Target, a cyclin N-terminal domain-containing protein from Neocallimastigaceae: MEKKSHKFSKKKSTSSLCDKSGIIGFAAEILTSVLPTSSNDLKHPKTRYLPELYPFIKKIARKCKIDIRTFLYALVYSQRFGEALLSHHKAAVGEYGTNHRIFLASILLAYQYQIDHGMKVNFKLDAKKLSKYTDGVWTEKEVEMMCKALLSTKNFFLDIDDNVVKQFVETHKADLCWYS

Starting nanobody: QVQLVESGGGLVQAGGSLRLSCAVSGRTPGPFVVGWFRQAPGKEREFVATILLFLGVTLYADSVKGRFTISRDTAKNMVFLQMNSLKIEDTALYYCAVNDFGGRFSDVDPDSFDYWGQGTQVTVSS

Structure prediction before any mutation:
């Protein structure tokens, strides 16, 4: 396969996403833009210690060893969810933690999509592993249900053809210059 | 079998607050949308608020934005509607409703909801 675009950097021995901190910042911006959310209500026992999106995404990406393709697919899914909401619910809002949940669901669905289509994935991921690195905020069952909620949303879809990632990278190339 | 029981209604002066509760019993696997609807005398049932339970995405009718807040406690299978700055026109029978499966969050039409409570009366006086 030959492309005129830039090639992705090779993976390091510890974690491929540790060396691409720019994508974590970009991911936090993408997830923040999915829909407006409430600020952290420190009286809510479930989410009062939930970190902001950047450190949350960073921890998940590093601890679960998320590869770059899975990560980009997840960002595509997060944007698709936001677009699906806007198509008929411009006034929809989220609680503090909603965009965290969207990220968790998106990353797991991105992993499953690649497995289901016979694509090479060099790590393992499931709802139990994701739940573990939320520091007790969400259970395995809750993570599974987040995925089902995304899938039940009108106009949300999973298909990613060969050009979707290419178009996504081109659209956001100022933020993803290290990838292309 | 899913059953819904509303509580917390009553008489309150304009400008006051009430908190409605909806106890949901019976397990509903899959995506779960909970809604609050209301019906004033002589009027059709109207949408008040919905929540996509496992993501926390909420939607409100324009008439209640900024005054009402939907929330939940998933450990107790409870959904709540906090109603602040109540107006006389908020007087209605308030229902909670859920979809079972196949319902989508985008649907605020009462016909999209599979299970309904019996309602709790809210009366706002001057």
């Amino acid at each position: 396969m030959e492309k005129k675009s830039h090639k992705f950097s090779k993976k390091k021995s510890t974690s491929s996403l540790c060396d691409k901190s720019g994508i974590i910042g970009f991911a936090a911006e993408i997830l923040t833009s999915v829909l407006p959310t409430s600020s952290n209500d420190l009286k809510h026992p479930k989410t009062r210690y939930l970190p902001e999106l950047y450190p949350f995404i960073k921890k998940i990406a590093r601890k679960c060893k998320i590869d770059i393709r899975t990560f980009l697919y997840a960002l595509v899914y997060s944007q698709r969810f936001g677009e699906a909401l806007l198509s008929h619910h411009k006034a929809a809002v989220g609680e503090y933690g909603t965009n965290h949940r969207i990220f968790l669901a998106s990353i797991l669905l991105a992993y499953q999509y690649q497995i289901d289509h016979g694509m090479k994935v060099n790590f393992k991921l499931d709802a139990k592993k994701l739940s573990k690195y939320t520091d007790g905020v969400w259970t395995e069952k809750e993570v599974e249900m987040m995925c089902k909620a995304l899938l039940s949303t009108k106009n949300f879809f999973l298909d990613i053809d060969d050009n979707v990632v290419k178009q996504f990278v081109e659209t956001h190339k100022a933020d993803l210059c290290w990838y292309s | 079998q899913v059953q819904l029981v509303e509580s917390g209604g009553g008489l309150v002066q304009a400008g006051g607050s009430l908190r409605l509760s909806c106890a949901v019993s019976g397990r509903t696997p899959g995506p779960f949308v909970v809604g609050w609807f209301r019906q004033a005398p002589g009027k059709e049932r109207e949408f008040v608020a919905t929540i996509l339970l496992f993501l926390g995405v909420t939607l409100y009718a324009d008439s209640v934005k900024g005054r009402f807040t939907i929330s939940r406690d998933t450990a107790k299978n409870m959904v709540f509607l906090q109603m602040n700055s109540l107006k006389i026109e908020d007087t209605a029978l308030y229902y909670c409703a859920v979809n079972d499966f196949g319902g989508r969050f985008s649907d605020v039409d009462p016909d999209s909801f599979d299970y309904w409570g019996q309602g709790t009366q809210v009366t706002v006086s001057s």

The site combines helices, a short strand and nearby loops. The nanobody's CDR2 loop lies against a hydrophobic patch including target Phe81, Met146 and Leu150 and hydrogen-bonds to the target's Val93 and Glu95, while CDR3 meets target His88 and His89. Numbering is sequential along each chain, and every replacement is in the nanobody.

All structures and binding effects described here are computed, not measured. The starting design is the first lead.

## Variant 1

Problem: What do Gly30Tyr and Pro31Ala in CDR1 do together with Leu55Asp in CDR2?

Solution: Computed binding drops sharply, with no reliable pose, and the variant is discarded. Leu55 normally nestles among target Phe81, Met146, Ala149 and Leu150. Burying a charge there is probably costly, though the CDR1 replacements may contribute.

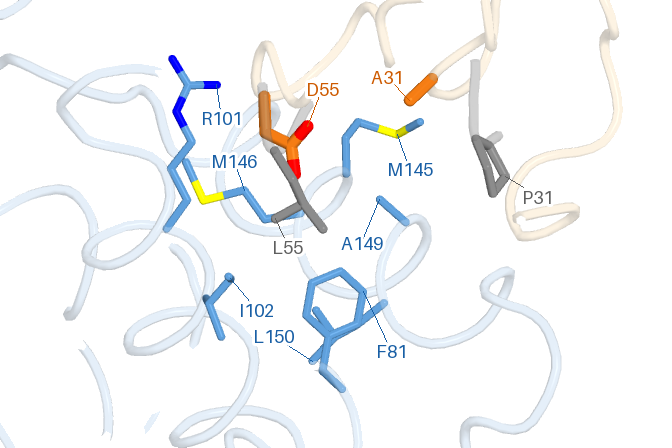
Leu55Asp and Pro31Ala overlaid on the earlier pose near target Phe81, Met146 and Ala149, with old side chains gray, new ones orange and target residues blue. The close-ups each come from a single predicted structure, whose polar contacts are dashed; the discussion ignores those that don't recur across predictions.

## Variant 2

Problem: How does Leu52Lys in CDR2 fare with Ser106Asn in CDR3?

Solution: The pair badly underperforms in silico and is dropped. No dependable pose emerges. In the current lead, Leu52 touches target Ala149 and Ser106 hydrogen-bonds to target His88 and His89. Lysine may suit the nonpolar contact poorly, but neither replacement is isolated.

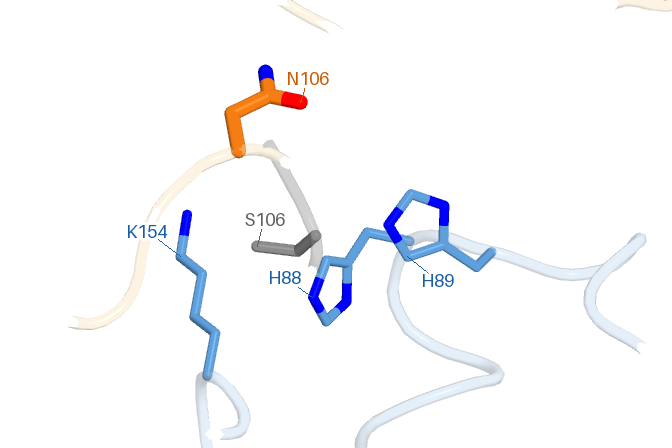
Ser106Asn overlaid on the earlier pose beside target His88, His89 and Lys154.

## Variant 3

Problem: What does Gly30Ser do alone?

Solution: Computed binding is essentially level, so glycine stays. Gly30 only grazes target Met145 and serine finds no lasting partner, suggesting a peripheral position.

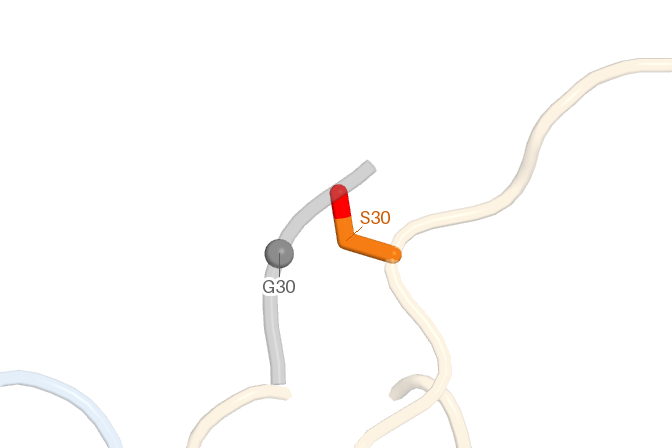
Gly30Ser, with the old binder overlaid on the new pose and no target residue close enough to draw.

## Variant 4

Problem: What follows from Gly30Met, Leu52Phe and Leu55Ser?

Solution: This is a far poorer predicted binder, cannot be placed reliably, and is set aside. Small, polar serine would leave Leu55's hydrophobic pocket underfilled, while phenylalanine might crowd target Ala149. The individual effects cannot be separated.

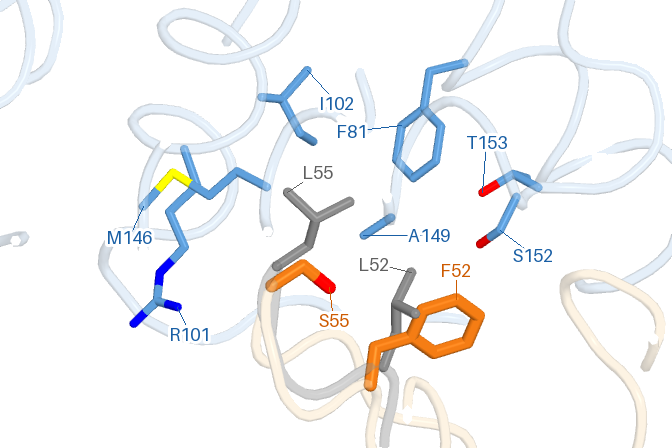
Leu55Ser and Leu52Phe overlaid on the earlier pose near target Phe81, Met146 and Ala149.

## Variant 5

Problem: How does CDR2 respond to Phe54Arg and Gly56Glu?

Solution: They are predicted to destabilize the complex severely and are not kept. The pose is uncertain, but the old contacts suggest repulsion. Phe54 rests on target Met145 and bonds through its backbone to target Arg101, while Gly56 pairs with target Glu95. Each new charge could therefore face a like charge.

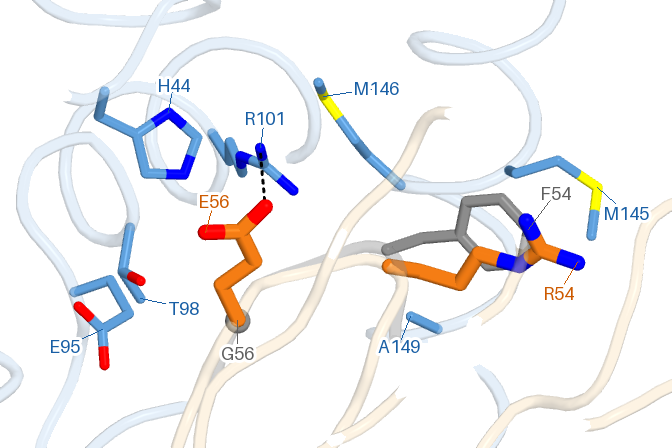
Gly56Glu and Phe54Arg near target Glu95, Thr98, Arg101 and Met145.

## Variant 6

Problem: What is the effect of Asp107Trp in CDR3?

Solution: Computed binding goes up, and this becomes the current lead. Aspartate hardly reaches target His89, whereas tryptophan lies against both His89 and Leu85. Its broad ring probably buries enough surface to outweigh the packing lost between binder Ser106 and target His88.

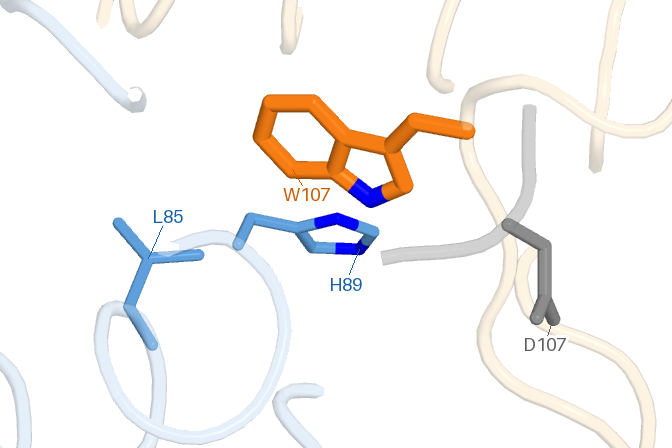
Asp107Trp beside target Leu85 and His89, with the old binder overlaid on the new pose.

## Variant 7

Problem: What happens when Thr58Leu in CDR2 joins Arg104Asn and Phe105Val in CDR3?

Solution: The variant outperforms the current lead in silico and replaces it. Leu58 keeps the backbone bond to target Val93, trading threonine's side-chain bond for packing on Val93 and Glu95. Where Arg104 had no stable partner, Asn104 engages target Ser152, Lys154 and Asn155. Val105 gives up phenylalanine's contact with target His89 and pairs with the backbone of Ser152 and Lys154.

CDR3 appears to reseat, with Trp107 now against target Ser152 and Thr153. The credit belongs to the three replacements jointly.

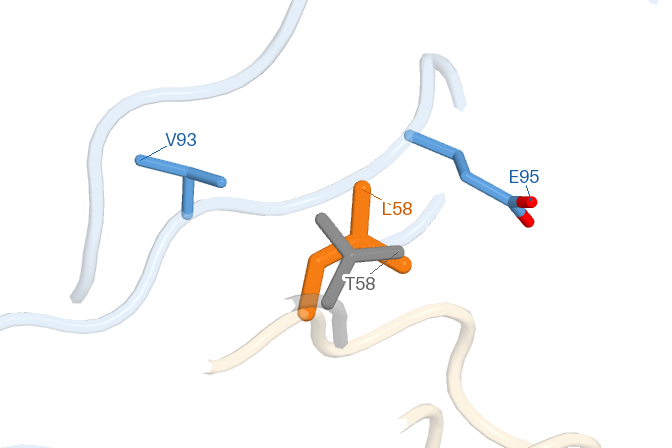
Thr58Leu beside target Val93 and Glu95.

## Variant 8

Problem: How do Pro31Trp, Asn104Asp and Val108Ala fare together?

Solution: They are expected to hurt binding and are rejected. Asp104 loses the bond to target Asn155's backbone, plausibly because aspartate lacks the amide's hydrogen donor. Ala108 barely reaches target His89, which valine covered, and Trp31 finds no partner. Binder Val105 also loses its bond to target Ser152, so the cause may be shared.

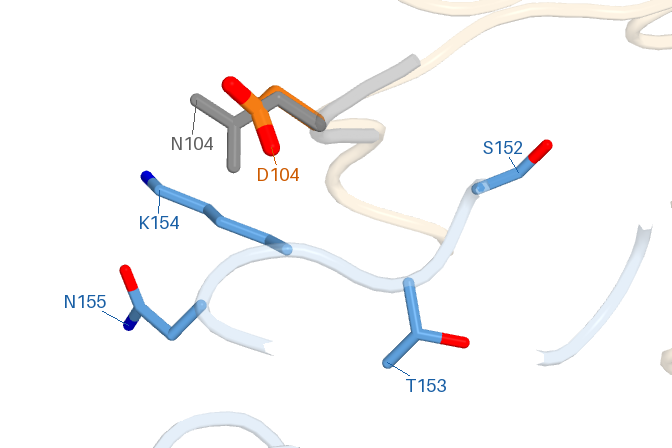
Asn104Asp near target Ser152, Lys154 and Asn155.

## Variant 9

Problem: What do Pro31Ser in CDR1 and Gly103Ile in CDR3 change?

Solution: Predicted binding hardly moves, and neither is adopted. Position 31 has no persistent target contact either way, and isoleucine, like glycine, only brushes target Ser152.

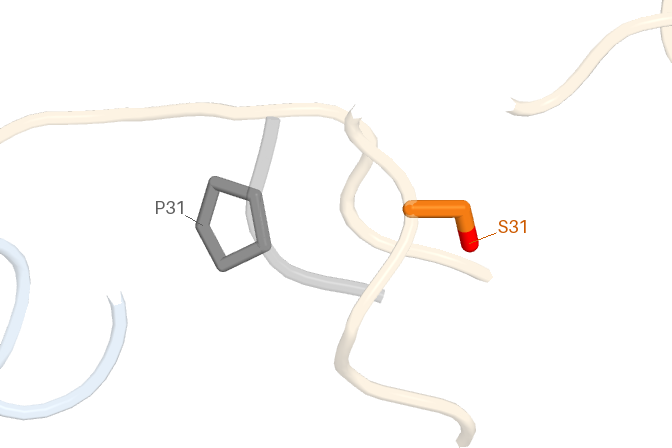
Pro31Ser, with the old binder overlaid on the new pose and no target residue near enough to draw.

## Variant 10

Problem: What does Gly56Ala do in CDR2?

Solution: It is neutral in silico, so the current lead stands. Alanine preserves the backbone bonds to target Glu95 and Thr98 and adds packing on Glu95. There seems to be room for a methyl group, but little reward.

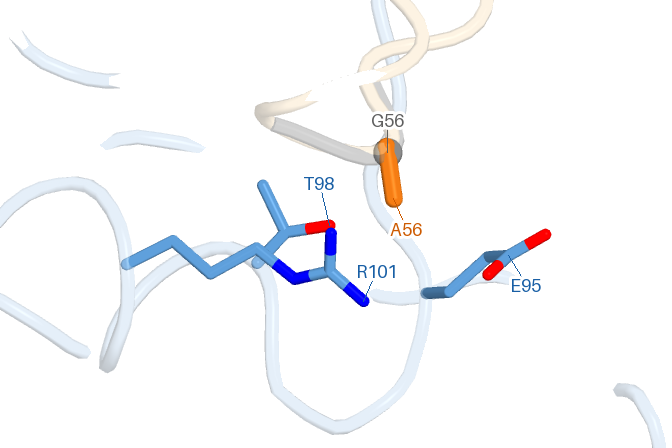
Gly56Ala beside target Glu95, Thr98 and Arg101.

## Variant 11

Problem: How does Ser106Asp affect the complex?

Solution: Computed binding holds steady, and serine remains. Serine rests on target His88, while aspartate only skims His88 and Lys154, forming no salt bridge with the lysine.

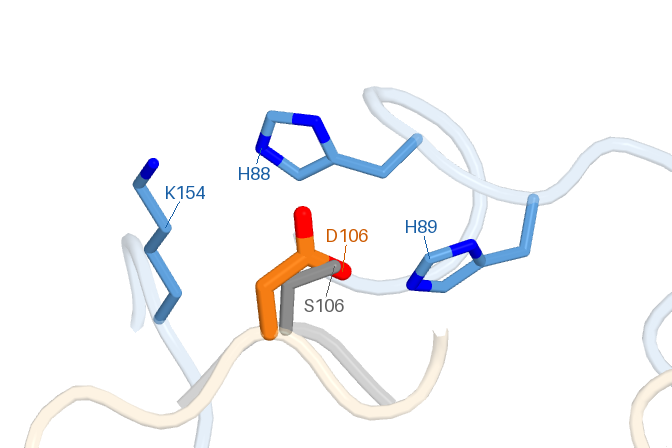
Ser106Asp near target His88, His89 and Lys154.

## Variant 12

Problem: What comes of combining Leu55Met, Gly56Ala and Ser106Asn?

Solution: The result is a comparable predicted binder and is not carried forward. Met55 occupies leucine's pocket, losing target Phe81 but reaching Ile102, which suggests that another flexible hydrophobic side chain can serve. Ala56 packs on target Glu95 but loses the backbone bond to it, and Asn106 touches target His88 as serine does.

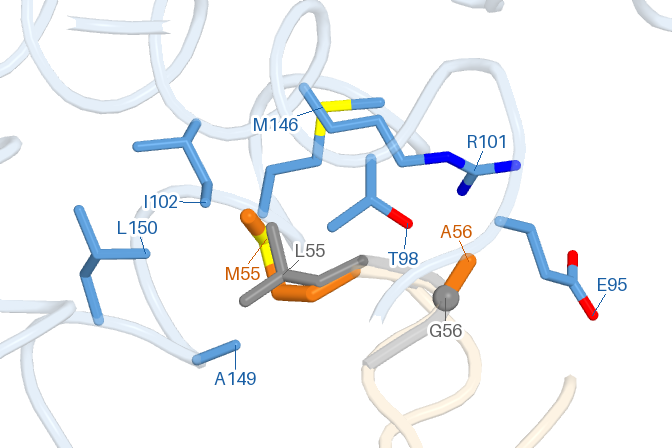
Leu55Met and Gly56Ala among target Glu95, Arg101, Ile102, Met146 and Leu150.

## Variant 13

Problem: What do Val57Tyr and Trp107Asp do together?

Solution: Computed binding falls steeply, and both are discarded. Tyr57 keeps valine's contacts with target Leu35 and Phe81 and adds Leu85. Asp107 loses tryptophan's packing on target Ser152 and Thr153 and its hydrogen bond to Thr153. That loss probably matters, given variant 6, although tyrosine's bulk may also contribute.

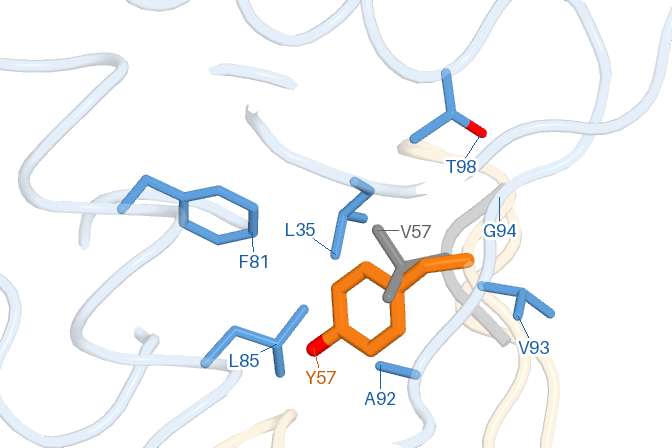
Val57Tyr near target Leu35, Phe81 and Leu85.

## Variant 14

Problem: How do two prolines, Gly30Pro and Gly56Pro, fare?

Solution: They leave predicted stability about where it was and are not retained. Pro30 makes no lasting target contact. Proline has no backbone NH, and Pro56 loses the bond to target Glu95, but new packing on Glu95 and Arg101 may compensate.

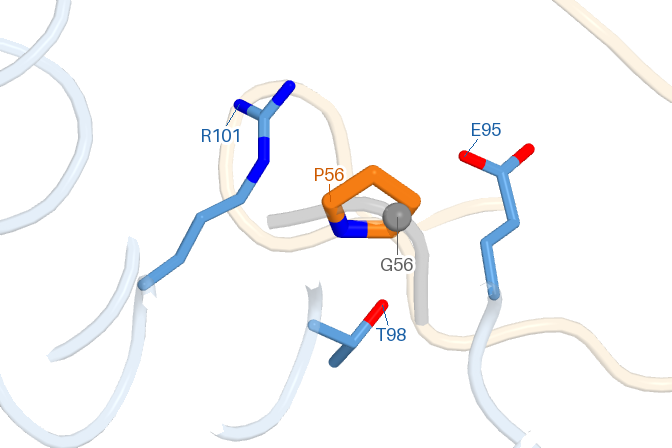
Gly56Pro beside target Glu95, Thr98 and Arg101.

## Variant 15

Problem: What does Ser106Leu do in CDR3?

Solution: It is expected neither to help nor to hurt, so the current lead is unchanged. Leucine leans on target His88 just as serine does. In this arrangement of CDR3, the position seems largely indifferent to side-chain chemistry.

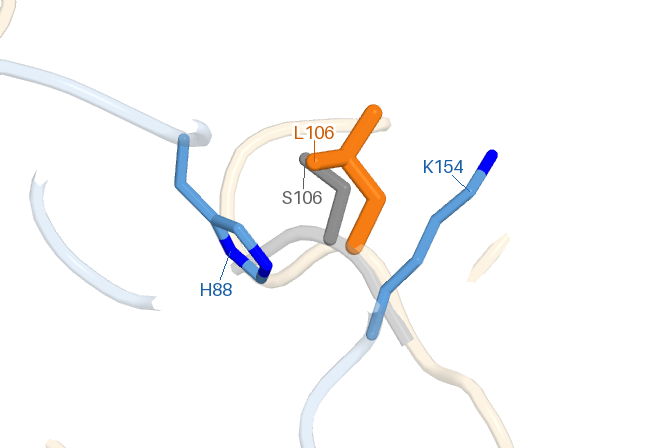
Ser106Leu near target His88 and Lys154.

## Variant 16

Problem: What is the effect of Val33Ala in CDR1 with Leu53Thr in CDR2?

Solution: This is a better predicted binder and becomes the current lead. The direct contacts do not explain why: position 33 has no steady target partner, and Thr53 loses leucine's backbone bond to target Arg101. The smaller side chains may let the loops settle differently. Binder Pro29 gains packing on target Met145, Val57 on target Leu85, and Tyr60 bonds to target Ala91's backbone, while some other contacts lapse.

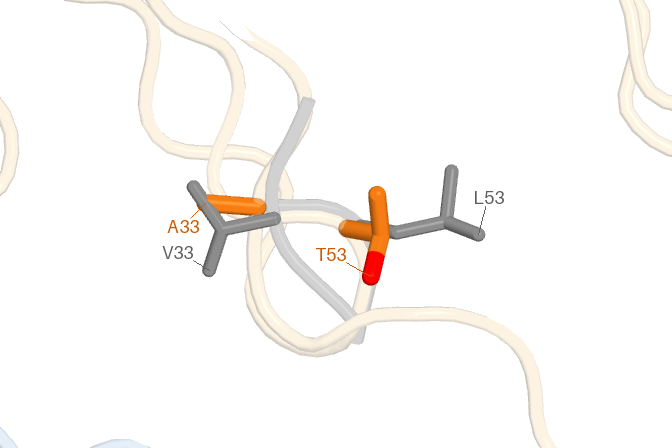
Leu53Thr and Val33Ala, with no target residue close enough to draw.

## Variant 17

Problem: What happens when Leu58Thr, Asn104Arg and Val105Phe restore the starting residues?

Solution: The variant underperforms in silico, and the current lead stays. Thr58 regains its side-chain bond to target Val93 but loses packing on Val93 and Glu95. Arg104 swaps packing on target Lys154 for a bond to target Phe156's backbone. Phe105 keeps the backbone bonds to target Ser152 and Lys154, so these do not require valine, but it no longer packs on Ser152. Lost packing is a plausible cause, with no single replacement isolated.

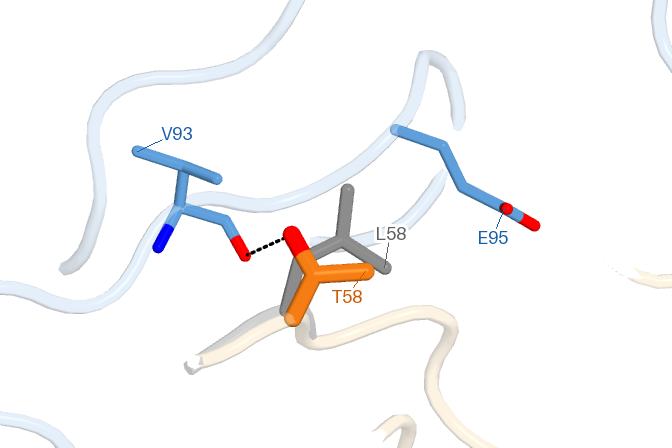
Leu58Thr beside target Val93 and Glu95.

## Variant 18

Problem: How does CDR3 respond to Ser106Asp with Trp107Tyr?

Solution: Computed binding is much the same, and neither is kept. Tyr107 preserves tryptophan's packing and hydrogen bond with target Thr153, exchanging Ser152 for Leu85 and His88. Asp106 settles against target His88. Another aromatic ring able to hydrogen-bond apparently suffices at 107.

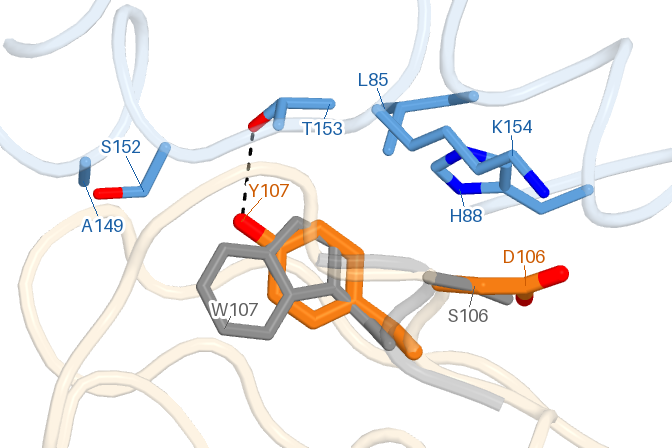
Trp107Tyr and Ser106Asp near target Leu85, His88, Ser152 and Thr153.

## What this target wants

The best design is variant 16, a far better predicted binder than the start, with a confidently modelled interface. It carries Val33Ala, Leu53Thr, Thr58Leu, Arg104Asn, Phe105Val and Asp107Trp.

Final nanobody: QVQLVESGGGLVQAGGSLRLSCAVSGRTPGPFAVGWFRQAPGKEREFVATILTFLGVLLYADSVKGRFTISRDTAKNMVFLQMNSLKIEDTALYYCAVNDFGGNVSWVDPDSFDYWGQGTQVTVSS

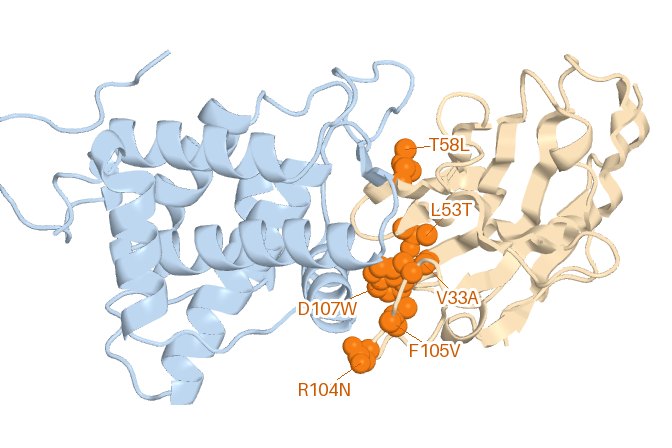
The final complex, with the target pale blue, the binder pale orange and side chains that differ from the start as orange spheres.

The predictions favor a hydrophobic CDR2: Phe54 on target Met145, leucine or methionine at 55 in the pocket by target Met146 and Leu150, and Val57 against target Leu35, Phe81 and Leu85. Binder position 56 accepts glycine, alanine or proline. The backbone at 56, 58 and 60 bonds to the target's Ala91 to Glu95 stretch, beside a salt bridge from binder Arg72 to Glu95.

In CDR3, they favor tryptophan or tyrosine at 107 against target Thr153, and backbone pairing from 105 to target Ser152 and Lys154. Leu58, Asn104 and Val105 are favored as a set, as are Ala33 and Thr53. Binder positions 30 and 106 tolerate several side chains, with no computed gain.

The predictions argue against aspartate at 107 and, less firmly because these were tried only in combinations, against new charges at 52, 54, 56 or 104 and small polar or acidic side chains at 55.